How does a small binder hold a surface that mixes charged, aromatic and small nonpolar side chains, spread over helices, strands and loops? It has to cover the nonpolar parts while giving a partner to each polar group it takes out of water. Our target is a large polyvalent protein-associated domain-containing protein from Bacteroidales, and our binder is a nanobody of 116 residues.

Target sequence: MRINKEEIPRGDTPEEIKKRSDIIWSFYQEWKTENPNQRVYNHRLKDYINVRKISIDETARHASKKYLSTLAVLQLDAILACAKLIKTGKTEKRANQQEFKAMLVMLYECPGIGTVKLLVGIRHKTLLKVQYCITALEVE

Starting nanobody: EVQLVESGGGQVETGGSLRLSCQASGSISSIEAMAWFRQRPGKEREFVATIGVIDGITTYGSSVKGRFTISRDNAKSTVYLQMNSLKPEDTAVYYCYASLLDGSSWGQGTQVTVSS

Modelled complex:
Amino acid sequence: MRINKEEIPRGDTPEEIKKRSDIIWSFYQEWKTENPNQRVYNHRLKDYINVRKISIDETARHASKKYLSTLAVLQLDAILACAKLIKTGKTEKRANQQEFKAMLVMLYECPGIGTVKLLVGIRHKTLLKVQYCITALEVE
Amino acid sequence: EVQLVESGGGQVETGGSLRLSCQASGSISSIEAMAWFRQRPGKEREFVATIGVIDGITTYGSSVKGRFTISRDNAKSTVYLQMNSLKPEDTAVYYCYASLLDGSSWGQGTQVTVSS
């Protein structure tokens, strides 16, 4: 995956957000061809985190709003493999989270970016862990 | 605290092989997993491979699958990256990483240069 960070726009115009969303979408499409099982093992959870259509849609929508969040998505494999569970929370009724019974909040310290938050939904019935979205956190 | 010391970087021709080593010291009982990352010129640091300390489960970045192999020698607290069929696009600084029970540790990086 060879997206140059200089190609990612830094501003917040609708056009720039749209371009970042397109970059995220294209990154995931290439990632899927290189990862046909569409999952990555997470060492803290001792389980796979699956990447599905909801993962792409929610990440493109949320991460595209910020330059650093978009940049973090380019480290998807590292985030999925190495993020650490902080807490398990409830799903939000006003969000696109109805397929999940719970939402895992995970953090990864990403070189050059800072703290990255990974949300992972646990599906009803199957209990599959599915990536929901990725965002870079502001320094508090 | 865990310290990571890398070795084995250098220059190699396209199609060649290199083996990187990373030795961990300090509070090594806290290590859950060890990994290799790399930073190619003009790119963000990217995941290369990881191996779980207890279960030995490995994961590879898509650009290196089938060419690179991560392994670990538990007795020496050392992780290796065997890099075969090297390409110019594998030119990067390679970093050792340890995922700890609470926190993480990074090595200093070692340069790998693959010439045409």
């Amino acid at each position: 995956m060879r997206i140059n960070k200089e190609e990612i726009p830094r501003g917040d115009t609708p056009e720039e957000i749209k371009k970042r969303s397109d970059i995220i979408w294209s990154f995931y499409q290439e990632w899927k061809t290189e990862n046909p099982n569409q999952r990555v093992y997470n060492h803290r959870l001792k389980d796979y985190i699956n990447v599905r259509k909801i993962s792409i849609d929610e990440t493109a929508r949320h991460a595209s709003k910020k330059y650093l969040s978009t940049l973090a998505v380019l480290q998807l494999d590292a985030i999925l493999a190495c993020a650490k569970l902080i807490k398990t929370g409830k799903t939000e009724k006003r969000a696109n989270q109805q397929e999940f019974k719970a939402m895992l909040v995970m953090l990864y310290e990403c070189p050059g970016i800072g703290t990255v938050k990974l949300l992972v939904g646990i599906r009803h019935k199957t209990l599959l862990k599915v990536q929901y979205c990725i965002t870079a956190l502001e320094v508090e | 605290e865990v310290q990571l010391v890398e070795s084995g970087g250098g220059q190699v021709e396209t199609g060649g092989s290199l083996r990187l080593s990373c030795q961990a010291s300090g509070s090594i009982s806290s290590i859950e997993a060890m990994a290799w990352f790399r930073q190619r010129p003009g790119k963000e640091r990217e995941f290369v491979a990881t191996i779980g300390v207890i279960d030995g489960i490995t994961t590879y970045g898509s650009s290196v699958k089938g060419r690179f192999t991560i392994s670990r020698d538990n007795a020496k607290s050392t992780v290796y990256l065997q890099m075969n069929s090297l390409k110019p696009e594998d030119t990067a600084v390679y970093y050792c990483y340890a995922s700890l029970l609470d926190g993480s540790s990074w090595g200093q990086g070692t340069q790998v240069t693959v010439s045409s």

Every structure and binding outcome here is a computed prediction, with no measurement behind it. Numbering runs sequentially along each chain and follows no antibody scheme. Each candidate is made from the best design so far, called the parent, and compared with it.

At the start, the binder's CDR1 meets target H43 and R44, CDR2 meets target Y41 and H43, and CDR3 reaches target R44, C82 and K84. The framework also takes part, resting against target A78 and P111, among others.

When A33F+T50S is introduced into the starting design, predicted binding improves. In CDR1, A33 touches only target H43, whereas the larger F33 also reaches target C82. In CDR2, S50 keeps threonine's hydrogen bond and packing with H43. Binder F47 gains contact with target A81, while binder L100 and L101 lose backbone hydrogen bonds to target R44. Better nonpolar coverage may outweigh that loss, though neither replacement is tested alone here. Both are carried forward.

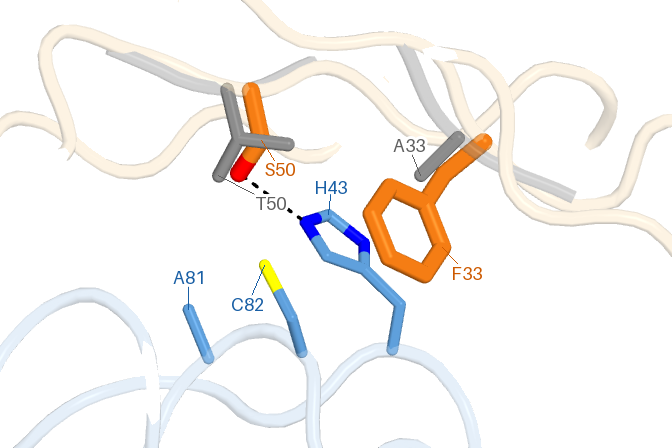
A33F and T50S beside target H43, A81 and C82, with old side chains gray, new ones orange and target residues blue. Only one of the repeated predictions is pictured each time, with dashes for its possible hydrogen bonds; the discussion ignores those that don't recur across predictions.

Honestly, E32K+F33Y looks like a large step backward in predicted binding. Binder E32 forms a salt bridge with target R44, but lysine finds no steady partner. Y33 keeps the ring contacts with target H43 and C82. The pose shifts, and the CDR3 backbone loses its hydrogen bonds to target K84. Placing a positive charge near arginine is a plausible cause, although the added tyrosine hydroxyl may contribute. The parent stays.

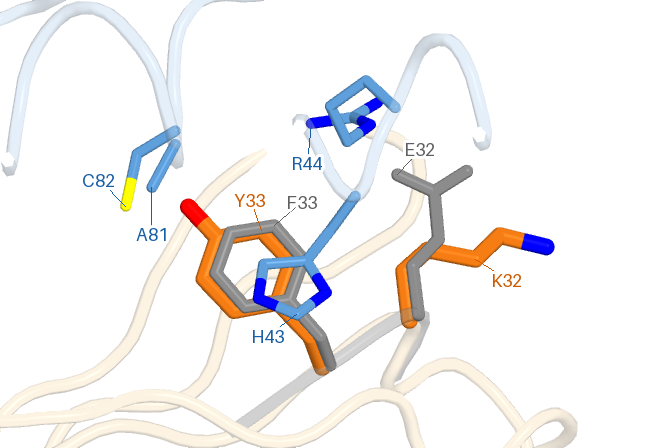
E32K and F33Y beside target H43, R44, A81 and C82.

The S50D+L101I candidate, set against the parent, is predicted to be a far weaker binder. In the parent, S50 hydrogen-bonds to target H43, and L101 in CDR3 only grazes target R44. The candidate cannot be placed reliably on the target, so we have no new contacts to read. A carboxylate may be hard to accommodate where serine sits, but that is conjecture. Neither replacement is kept.

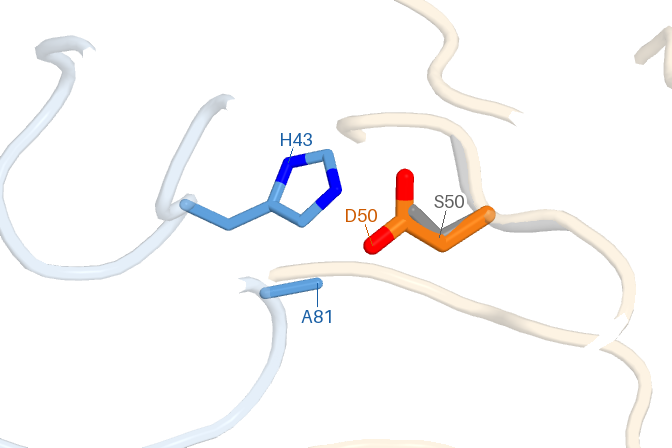
S50D laid onto the parent's pose, with target H43 and A81.

As a result of I57P, predicted affinity is lost. This CDR2 position lies against target Y41 with either side chain, and binder T59 even gains contact with that ring, so the contacts do not explain the decline. Proline restricts the backbone and removes an amide hydrogen, which may suit this stretch poorly. Isoleucine stays.

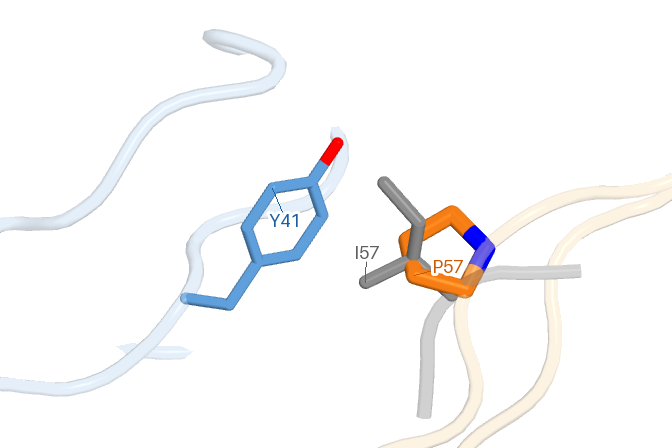
I57P beside target Y41.

Think of Y97E+G103P as a large downgrade to predicted binding. Both positions belong to CDR3. Y97 lightly brushes target C82 and Y108, and the G103 backbone hydrogen-bonds to target K84; neither new residue holds a steady contact. Binder L100 also loses its bond to K84, although new contacts appear around target R44. Exchanging a ring for a charge while stiffening the backbone may reshape the loop. The pair is dropped.

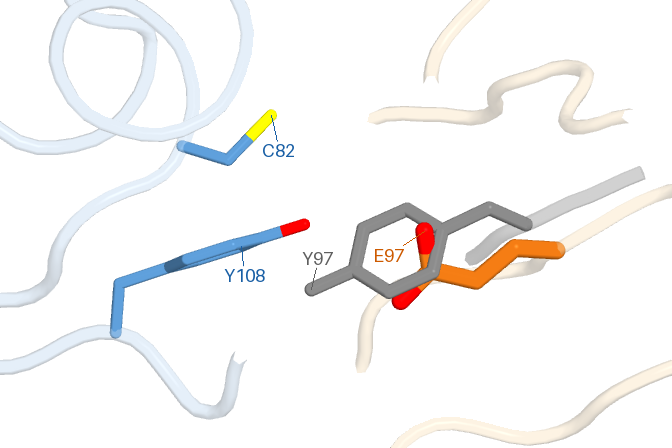
Y97E beside target C82 and Y108.

For S99A+G103P, computed affinity holds about steady. Binder position 99 trades a faint contact with target K84 for one with target R44. Proline again gives up the backbone bond from position 103 to K84, while binder L101 takes over from L100 in bonding to that lysine. This tolerance points toward Y97E as the trouble in the previous candidate, unless S99A compensates here. The parent is unchanged.

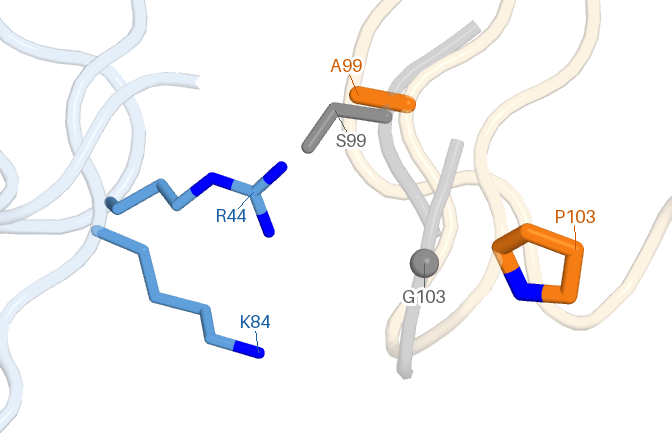
S99A and G103P beside target R44 and K84.

When E32D+S50T enters the parent, modelled binding declines. The shorter D32 still forms a salt bridge with target R44 but no longer lies against it as glutamate does. T50 keeps serine's contacts with target H43 and adds a methyl group. Lost packing, added bulk or both could be responsible, so even conservative replacements can carry a cost. Neither is retained.

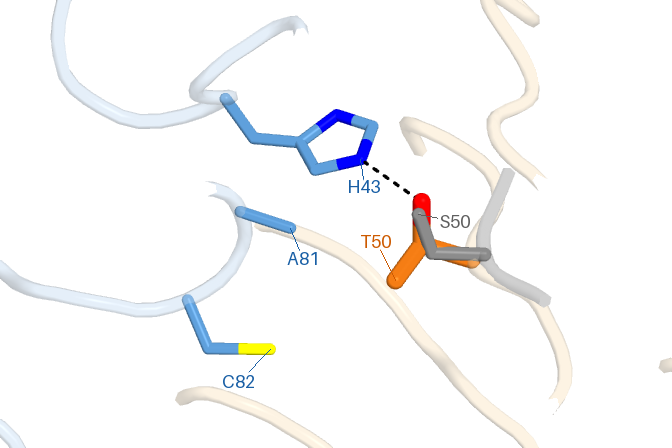
S50T beside target H43, A81 and C82.

Frankly, G52D looks like an improvement in predicted binding. Glycine at this CDR2 position scarcely reaches target H43. Aspartate hydrogen-bonds to it and forms a salt bridge with target K46, and the binder's L101 backbone regains its bond to target R44. Because the replacement comes alone, it earns the credit, probably by setting a carboxylate where both a hydrogen-bond partner and a positive charge are available. D52 joins the parent.

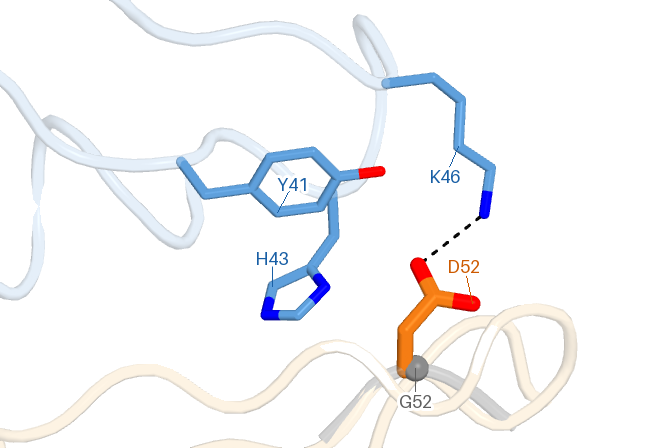
G52D beside target Y41, H43 and K46.

Set against this new parent, the S50T candidate is a much weaker binder by prediction. The hydrogen bond and packing with target H43 survive. Elsewhere, however, binder F47 loses contact with target A81 and C82, and binder L101 loses its bond to target R44, despite gains at target Y41 and E34. We can infer that the extra methyl group disturbs how the neighboring surfaces fit together. Serine stays.

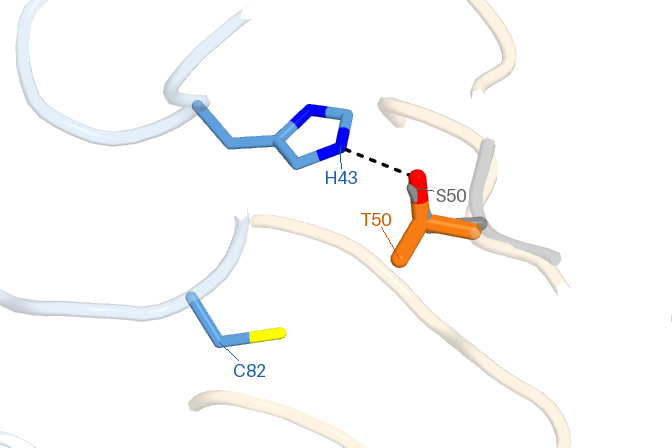
S50T beside target H43 and C82.

As a result of Y97V+S104V, a great deal of predicted affinity is lost. In the parent, these CDR3 residues merely skim target Y108 and K84, respectively, and neither valine makes a lasting contact. The backbone bonds from binder L100 to target K84 and from binder L101 to target R44 disappear. Residues with little direct contact may therefore matter by holding the loop in shape. Both replacements are discarded.

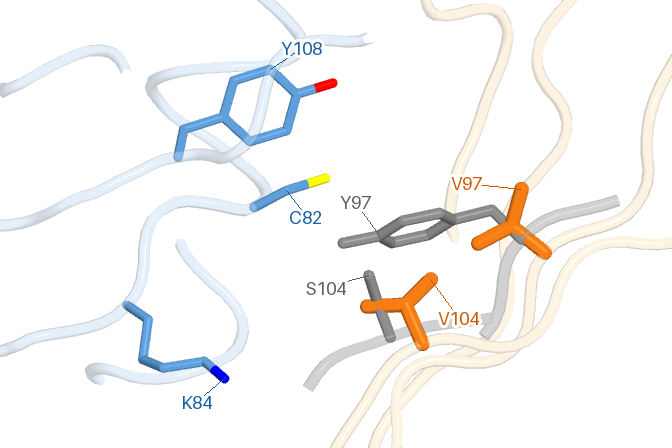
Y97V and S104V beside target C82, K84 and Y108.

Think of D52F+L100K as a severe downgrade to expected binding. No dependable bound arrangement emerges, so we must reason from the parent. Phenylalanine cannot reproduce the polar bonds from D52 to target H43 and K46. Lysine at binder position 100 adds positive charge where the backbone meets target K84. Either could be costly, and the parent stands.

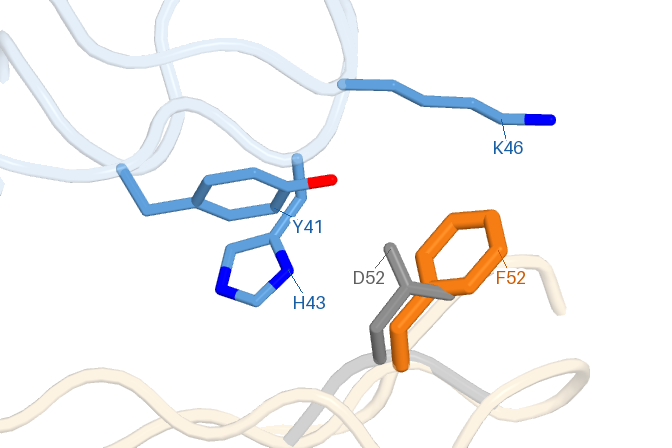
D52F beside target Y41, H43 and K46.

For S50Y+Y97W, predicted affinity declines sharply. The parent's small S50 sits directly against target H43, while its Y97 just reaches target Y108. Both replacements add bulk, and the candidate's position on the target is too uncertain to assign contacts. Crowding at position 50 would agree with the threonine result, though tryptophan may do harm of its own. Neither goes forward.

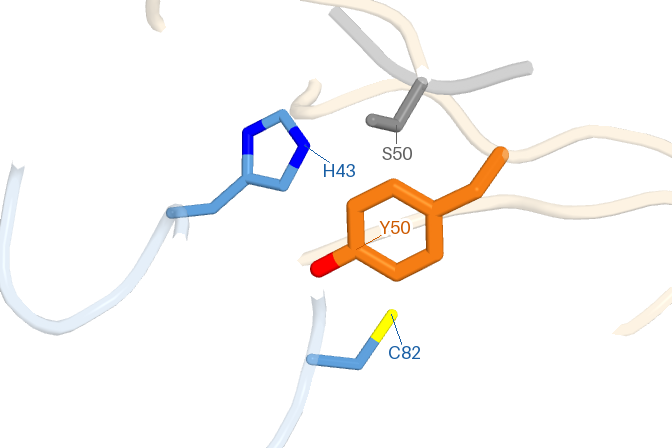
S50Y beside target H43 and C82.

When F33Q+D52Q is introduced, predicted binding falls steeply, again without a trustworthy pose. In the parent, F33 covers target H43 and C82, and D52 engages target H43 and K46. Glutamine can form hydrogen bonds, but it offers neither an aromatic face nor a negative charge. Losing both features around the same histidine is a likely explanation. The parent is kept.

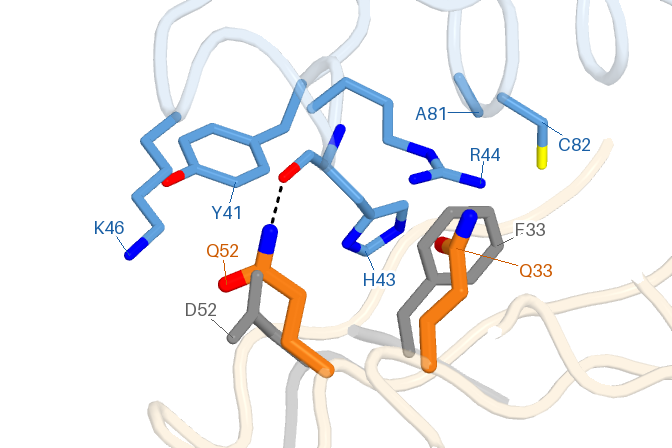
F33Q and D52Q beside target Y41, H43, R44, K46, A81 and C82.

Honestly, I57P, now tried alongside the parent's D52, looks like a step backward in the predictions. Proline still touches target Y41, as isoleucine does. Binder D52, however, exchanges its salt bridge with target K46 for a hydrogen bond to Y41, and binder D55 loses its own bond to that tyrosine. A decline in both backgrounds suggests that proline distorts CDR2, and I57 remains.

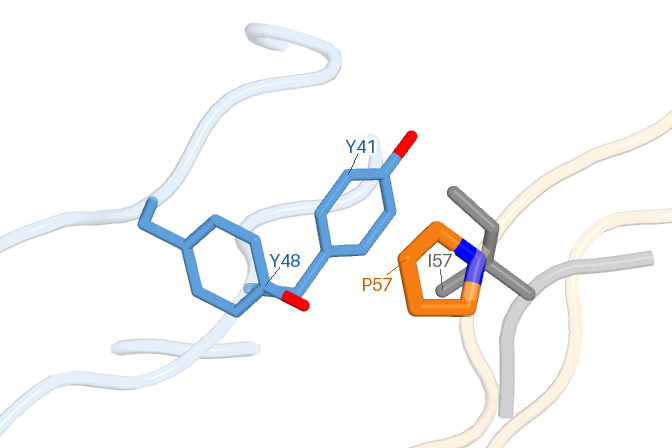
I57P beside target Y41 and Y48.

The I54S+T59V candidate, set against the parent, is predicted to be a stronger binder. Both replacements lie in CDR2. I54 hardly meets target K46, whereas serine hydrogen-bonds to it. T59 only brushes target V40, Y41 and H43, whereas valine, with a methyl in place of the hydroxyl, settles against Y41. Binder E44 loses its packing against target K5. Each new side chain seems better matched to its neighbor, though we cannot divide the credit. Both enter the parent.

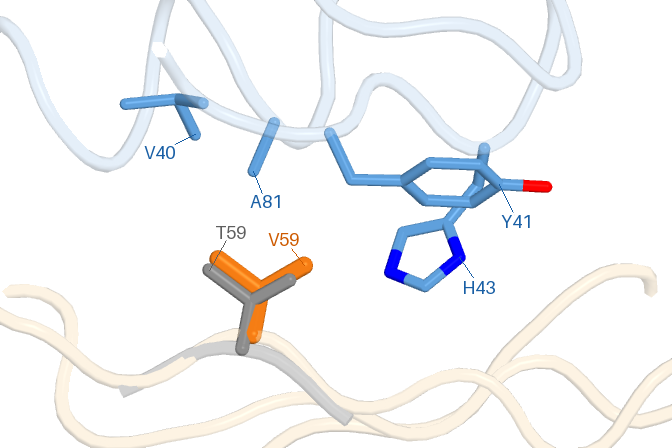
T59V beside target V40, Y41, H43 and A81.

As a result of F33A+V59T, much of the predicted affinity is lost. Both positions return to their starting residues. A33 retains contact with target H43 but not target C82, and T59 only skims target V40 and Y41. Binder F47 also loses C82, and binder S62 loses hydrogen bonds to target N35 and D77. Contacts gained elsewhere apparently cannot offset the thinner nonpolar packing, so the parent stays.

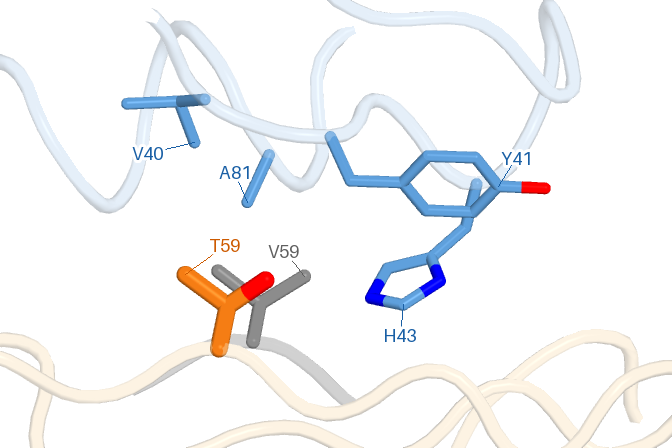
V59T beside target V40, Y41, H43 and A81.

The best design overall is therefore A33F+T50S+G52D+I54S+T59V. It is predicted to bind far better than the starting nanobody, and its interface is modelled with confidence.

Final sequence: EVQLVESGGGQVETGGSLRLSCQASGSISSIEFMAWFRQRPGKEREFVASIDVSDGITVYGSSVKGRFTISRDNAKSTVYLQMNSLKPEDTAVYYCYASLLDGSSWGQGTQVTVSS

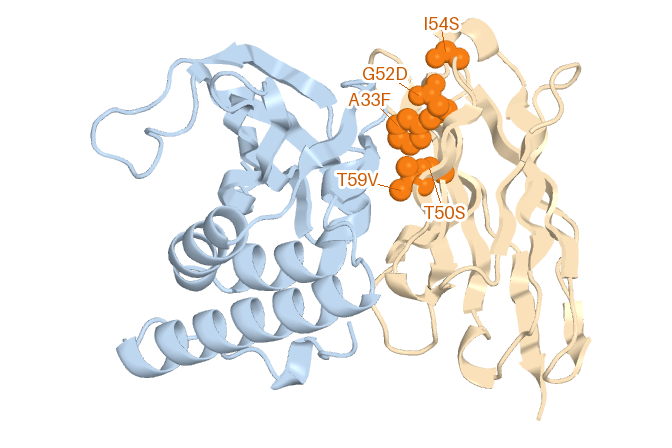
The whole final complex, with the target pale blue, the binder pale orange and side chains that differ from the start as orange spheres.

What does this target want from a binder? The predictions favor a close fit around target H43: phenylalanine at binder position 33, reaching on to target C82, a small serine at 50, and aspartate at 52. They favor acidic or polar partners for the nearby positive charges, with binder E32 meeting target R44 and binder D52 and S54 meeting target K46. Against target Y41 they favor the binder's nonpolar I57 and V59, accompanied by a hydrogen bond from D55. Single replacements support the choices at 50, 52 and 57, while those at 32, 33, 54 and 59 rest on pairs.

Around this center, the favored design keeps its CDR3 backbone bonded to target R44 and K84, and its framework residues F37, F47 and W106 over the surface formed by target A78, A81, C82 and P111. The predictions argue against extra bulk at binder position 50 and proline at 57. With less certainty about individual causes, they also argue against positive charge at 32 or 100, removing the ring at 33 or the acid at 52, and replacing Y97, however little it touches the target.